# Variants of a minibinder against a DUF1667 domain-containing protein

The target is a DUF1667 domain-containing protein, possibly represented here by a single domain. Its binding site combines strands, a helical surface and nearby loops.

Target sequence: MKKTHNYTCINCPLSCSLELTEEDGEVLEVRGADCKVGQKYAVEEFRNPRRTVSTTVRVQGGVLPLLPVVSAAPIPKALVREAVRTLAAVTVEAPVADGQVIYPDILGTGVDIIASRRLEAGVSG

Starting minibinder, 76 residues: SRVEAYINNYKVKVEGNKVEVEKLPRPVPLEVKMKGADDAIAVAIEDDNEFVFFYKSGKTIEVEIDDDGTPDVEIN

The target's strands contribute S54, T55, T56, R58, L66 and P68 to the site. Its helical part supplies K77, V80, R81, V84, L87 and A88, and its loops add R51, P65 and R117.

All structures and binding effects described here are computed, and however plausible, none has been measured. Each trial mutates the working design, meaning the best binder so far, and is compared with it. Target residues are labelled as such; all others belong to the binder.

## A loop and the contact with the target's helical surface

Trial 1 makes D38→E in a loop, where the aspartate has no stable contact with the target. The mutation is predicted to be neutral and is not kept. Glutamate finds no partner either, so the same charge on a longer side chain probably just stays in solvent.

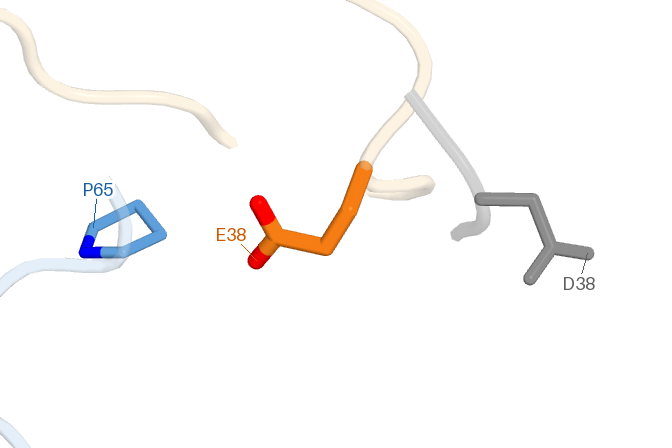
D38→E near target P65, with the old binder laid onto the new pose, the old side chain in gray, the new one in orange and the target in blue. Throughout, dashed lines are the polar contacts of just the one model drawn; the text goes by what most predictions agree on, which may be fewer bonds.

In trial 2, F54→D replaces a ring on strand 6 that lies against target R81, V84 and R85. This is predicted to be deleterious, so F54 stays. The variant cannot be placed reliably on the target. Although an acid might seem suited to two arginines, aspartate may be too short and polar to cover target V84, and it is generally a poor strand former.

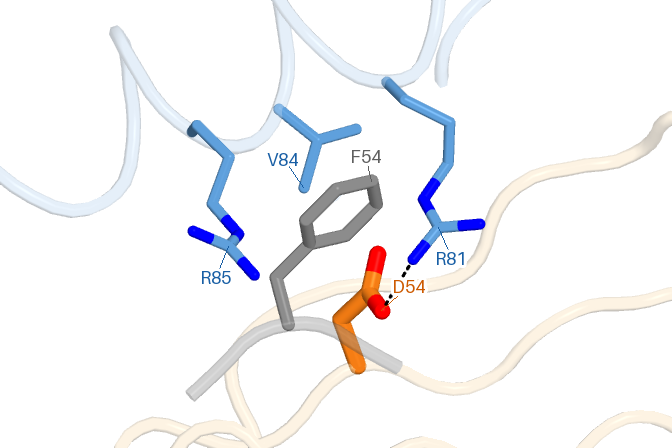
F54→D with target R81, V84 and R85.

## Along the target's strands and helical surface

Trial 3 tests I7→Y on strand 1, where isoleucine makes no lasting target contact. The mutation is predicted to be beneficial and enters the working design. Y7 only grazes target S54, but contacts appear elsewhere: E31 forms a salt bridge with target R117, A44 meets target T55, and I45 makes a backbone-to-backbone hydrogen bond with target S54. The ring may help seat binder strand 5 along the target's strand.

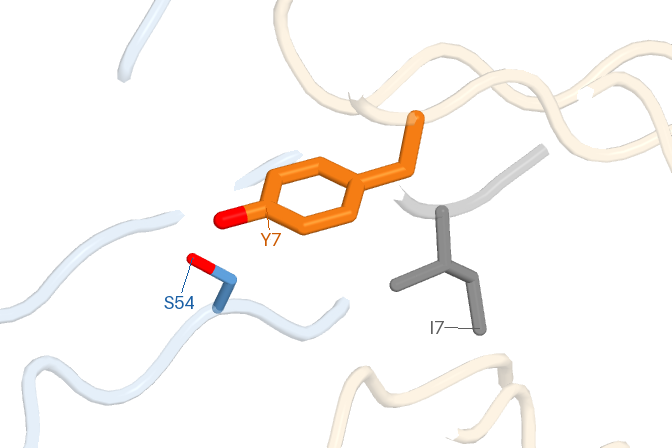
I7→Y with target S54.

Trial 4, I41→W, enlarges a strand 5 residue that lightly brushes target T56, R58 and L66. The predicted effect is deleterious, and isoleucine is retained. Tryptophan rests against target R58 and A88, while D47 loses its salt bridge to target K77. Fitting the bulky indole at one end of the strand may shift the binder at the other.

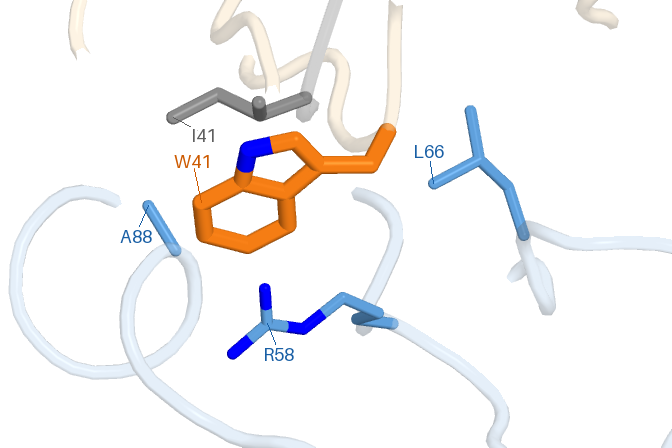
I41→W with target R58, L66 and A88.

Trial 5 combines L30→F/E46→D. The loop residue L30 sits against target S54 and T55, and E46 on strand 5 both leans on target R81 and forms a salt bridge with it. Together the mutations are predicted to be neutral, and neither is kept. F30 extends its contacts to target T56 and P68, and E31 settles against target R117. However, D46 falls out of contact, and D47 loses its salt bridges to target R51 and K77. The gains and losses may cancel.

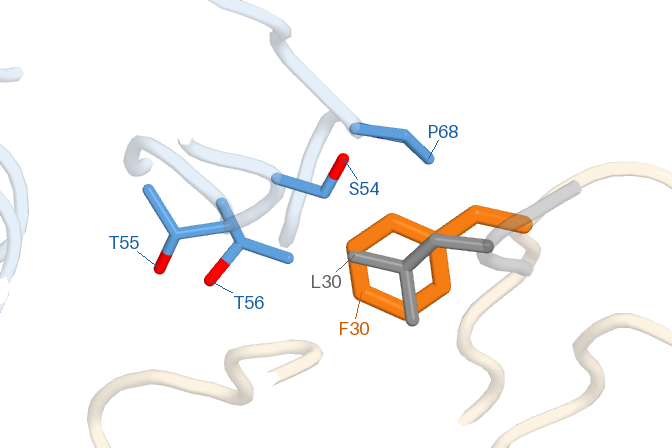
L30→F with target S54, T55, T56 and P68.

Trial 6 makes F54→R, removing a ring that in the working design rests on target V84. It is predicted to be strongly beneficial and is carried forward. R54 itself scarcely reaches target V84. Around it, I41 now lies against target R58 and E46 against target V84, D48 takes over from D47 in pairing with target R51, and A42 leaves target A88. The arginine's own contacts do not explain the gain. Its long, flexible side chain may allow a better seating than either the rigid ring or the short aspartate.

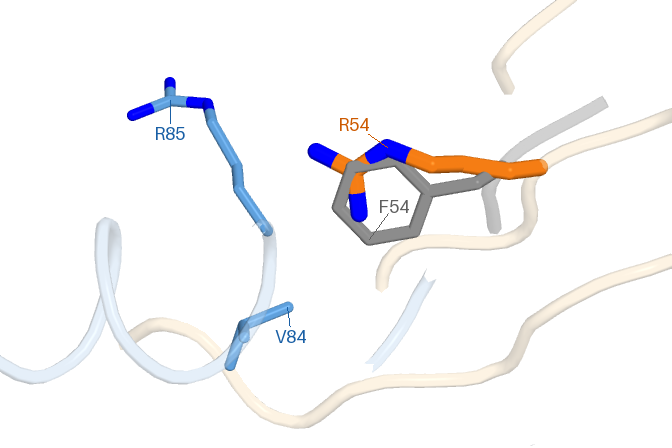
F54→R with target V84 and R85.

## Binder strand 5 and the region around target S54

Trial 7 introduces I41→M/V43→Y. I41 contacts target R58, while the backbone of V43 hydrogen-bonds to target T55 and T56, pairing with the main chain of the latter. The prediction is strongly deleterious, and both mutations are dropped. No reliable binding arrangement emerges. A large ring at 43 could obstruct strand pairing, but this trial cannot separate its effect from that of methionine.

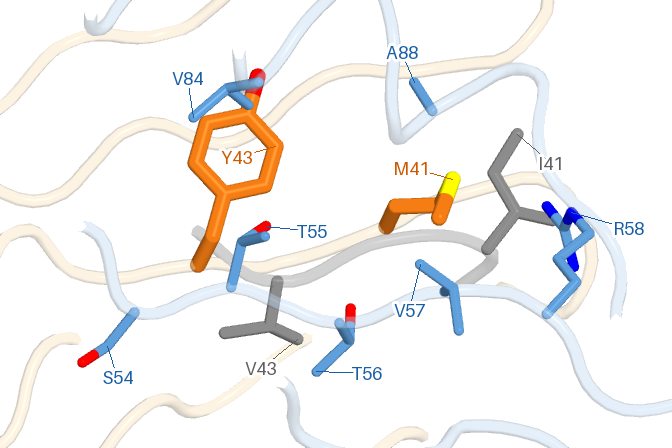
I41→M/V43→Y with target S54, T55, T56, V57, R58, V84 and A88.

In trial 8, A44→S adds a hydroxyl to a methyl group nestled against target T55 and V84. Serine is predicted to be deleterious, so alanine remains. S44 keeps both contacts, while E46 separates from target V84 and D48 moves against target R51. A likely cost is taking a polar group out of water without giving it a good hydrogen-bond partner.

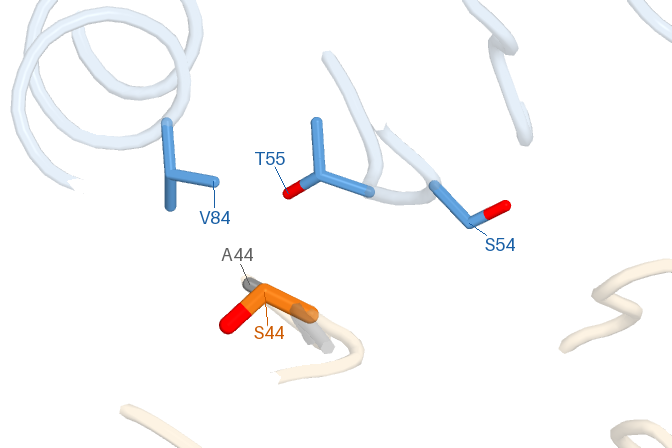
A44→S with target S54, T55 and V84.

Trial 9 is Y7→Q, at a tyrosine that by now lies against target S54. The mutation is predicted to be deleterious and is set aside. Glutamine only skims that serine, although L30 gains contact with target P68. A flexible amide probably offers a poorer packing surface than a flat ring.

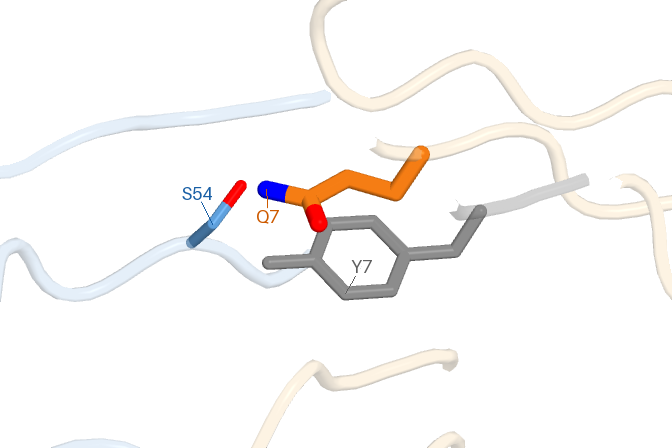
Y7→Q with target S54.

Trial 10 makes V43→N, at the residue whose backbone bonds to target T55 and T56. A strongly deleterious effect is predicted, and valine stays. The variant has no dependable position on the target. Although those bonds use the binder's main chain, the side chain seems to matter: β-branched valine favors an extended strand, whereas asparagine is more polar and less inclined to hold that shape.

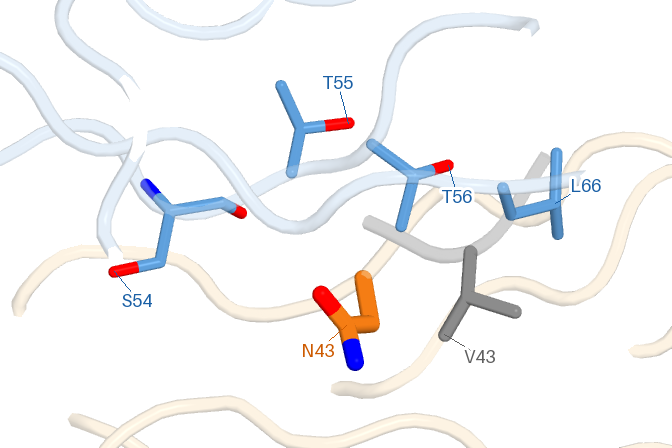
V43→N, with the variant laid onto the earlier design's pose, beside target S54, T55, T56 and L66.

Trial 11 pairs Y7→H/A42→G. Y7 rests on target S54, and A42 has only marginal contact with target T56 and L66. The pair is predicted to be neutral, leaving the working design unchanged. H7 and G42 lightly touch the same respective partners, and R54 gains contact with target A88. Histidine may preserve enough of a ring at 7, though offsetting effects are also possible.

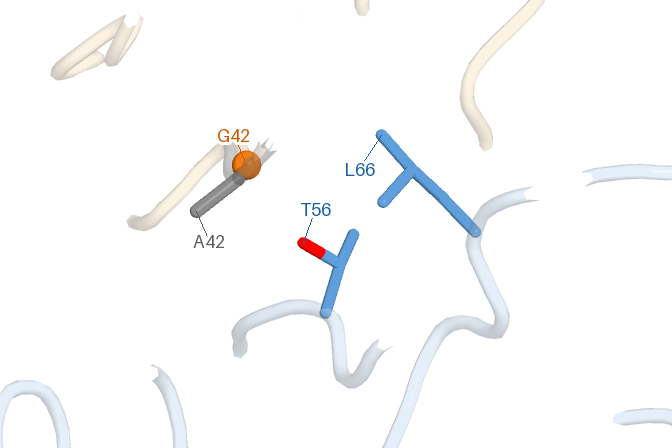
A42→G with target T56 and L66.

## Binder strands and their flanking loops

In trial 12, E50→P replaces a strand 6 glutamate that forms a salt bridge with target R81. Proline is predicted to be strongly deleterious and is not adopted. It has no persistent target contact. I45 also loses its packing against target S54, E46 its contact with target V84, and D48 its salt bridge to target R51. New contacts of L30, E31 and D47 with target P68, R117 and R51, respectively, do not compensate. Proline removes both a charge and a backbone NH, so lost ion pairing and strand distortion may both contribute.

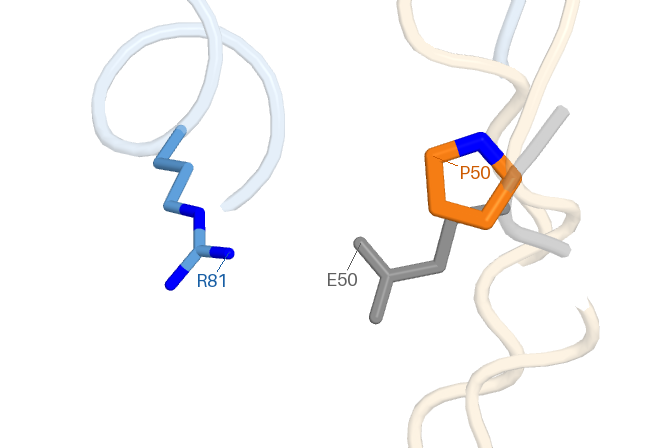
E50→P with target R81.

Trial 13 tests L30→T/A44→S, where L30 covers target S54 and T55 and A44 touches target T55 and V84. The combination is predicted to be strongly deleterious and is discarded. The modelled complex is too uncertain to assign contacts. Since A44→S alone costs less, threonine probably adds to the damage by shrinking the nonpolar cover over the target's strand.

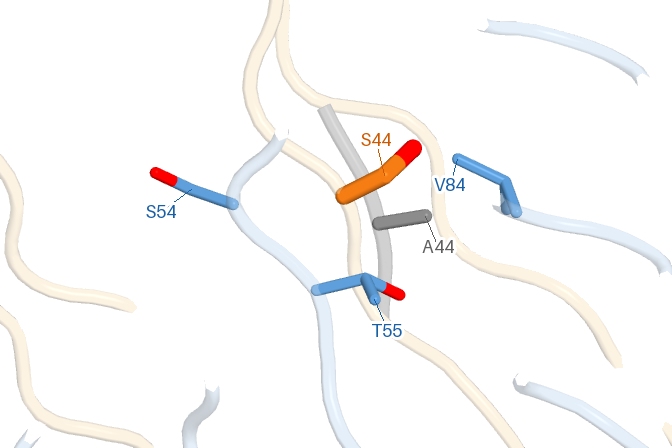
A44→S with target S54, T55 and V84.

Trial 14, A40→F, alters a loop alanine that just reaches target L66. The predicted result is neutral, and A40 stays. F40 and V32 both come to lie against that leucine, but I41 leaves target R58 and E46 leaves target V84. The ring appears to trade one area of packing for another.

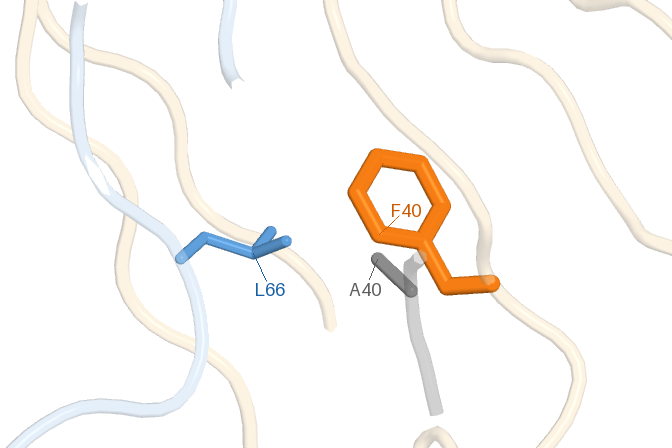
A40→F with target L66.

Trial 15 makes P29→D at a loop position with no regular target partner. This is predicted to be neutral and is not carried forward. Aspartate also stays clear of the target, suggesting that the loop tolerates a charge here and does not depend on proline's rigidity.

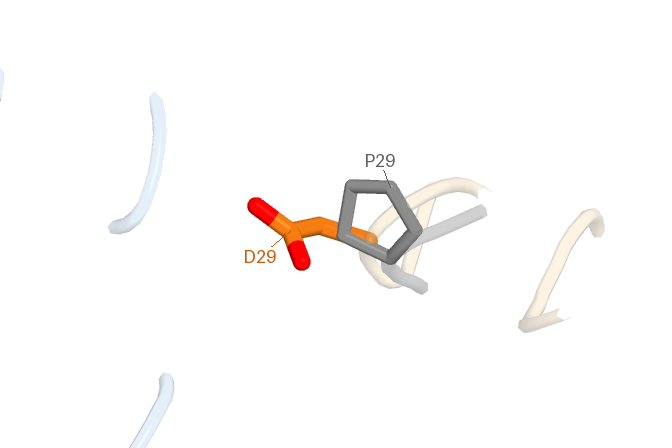
P29→D, with no target residue close enough to be drawn.

## Side chains around the paired strands

In trial 16, Y7→F removes the hydroxyl from the ring that contacts target S54. Its predicted effect is neutral, so tyrosine remains. Phenylalanine makes the same contact. Taken with the isoleucine, glutamine and histidine variants, this points to the aromatic ring as the useful feature.

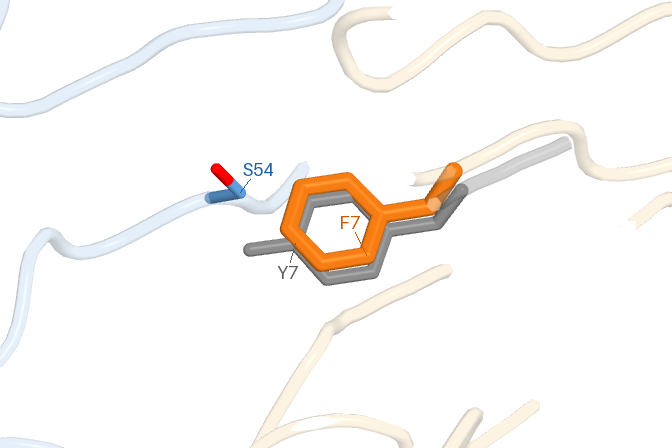
Y7→F with target S54.

Trial 17, I41→V, shortens the side chain lying against target R58. Valine is predicted to be neutral, and the working design keeps I41. V41 makes only glancing contact with target R58 and L66, so close packing here seems dispensable when a modest, β-branched residue remains.

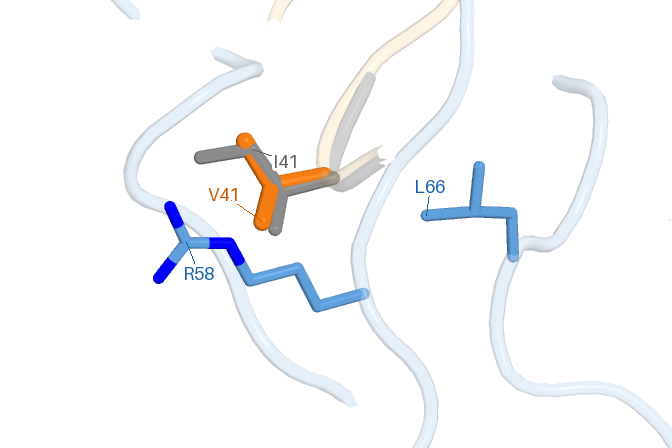
I41→V with target R58 and L66.

Trial 18 combines A42→Q/E46→I on strand 5. A42 brushes target T56 and L66, while E46 lies against target R81 and V84 and forms a salt bridge with the arginine. The pair is predicted to be beneficial, and both mutations are kept. Q42 hydrogen-bonds to target T55 and to the backbone of target V84, and it also contacts target A88. I46 rests on target R81 without the salt bridge, and A44 loses contact with target T55. Glutamine may link the target's strand and helix while isoleucine suits the arginine's nonpolar stem, but neither mutation is tested alone.

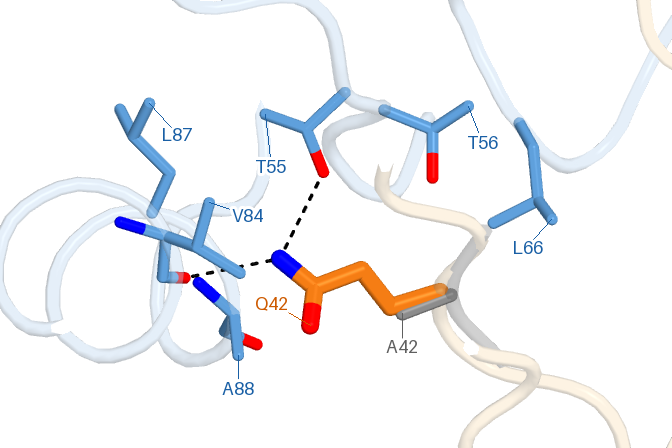
A42→Q with target T55, T56, L66, V84, L87 and A88.

## The interface as a whole

The best design overall carries I7→Y/A42→Q/E46→I/F54→R and is predicted to be a far better binder than the start, with a confidently modelled interface.

Final sequence: SRVEAYYNNYKVKVEGNKVEVEKLPRPVPLEVKMKGADDAIQVAIIDDNEFVFRYKSGKTIEVEIDDDGTPDVEIN

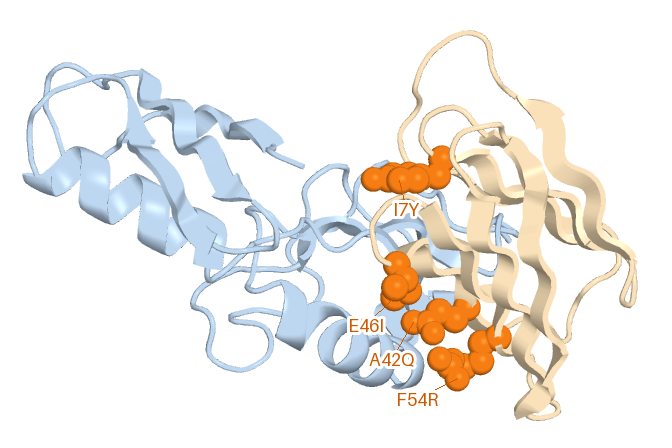
The whole final complex, with the target in pale blue, the binder in pale orange and the side chains that differ from the start as orange spheres.

The predictions favor a binder that pairs strand 5 with the target's strand, through backbone bonds from V43 to target T56 and from I45 to target S54. They prefer a strand-forming valine at 43, a small nonpolar alanine at 44 against target V84, and isoleucine or valine at 41. A hydrogen-bonding glutamine at 42 and a hydrophobic isoleucine at 46 are favored as a pair.

Around that strand, the predictions favor an aromatic ring at 7, a sizeable hydrophobic residue at 30, and arginine at 54, whose benefit may be indirect. M34 covers target P65 and L66, and the acidic E31, D47 and E50 pair with target R117, K77 and R81, respectively, although of these binder residues only E50 is varied.

The choices predicted to weaken binding are tryptophan at 41, asparagine at 43, serine at 44, glutamine at 7, proline at 50 and aspartate at 54. Tyrosine at 43 and threonine at 30 are suspect from combined trials only. The mutations tried at loop positions 29, 38 and 40 offer no predicted gain, even where they add local contact.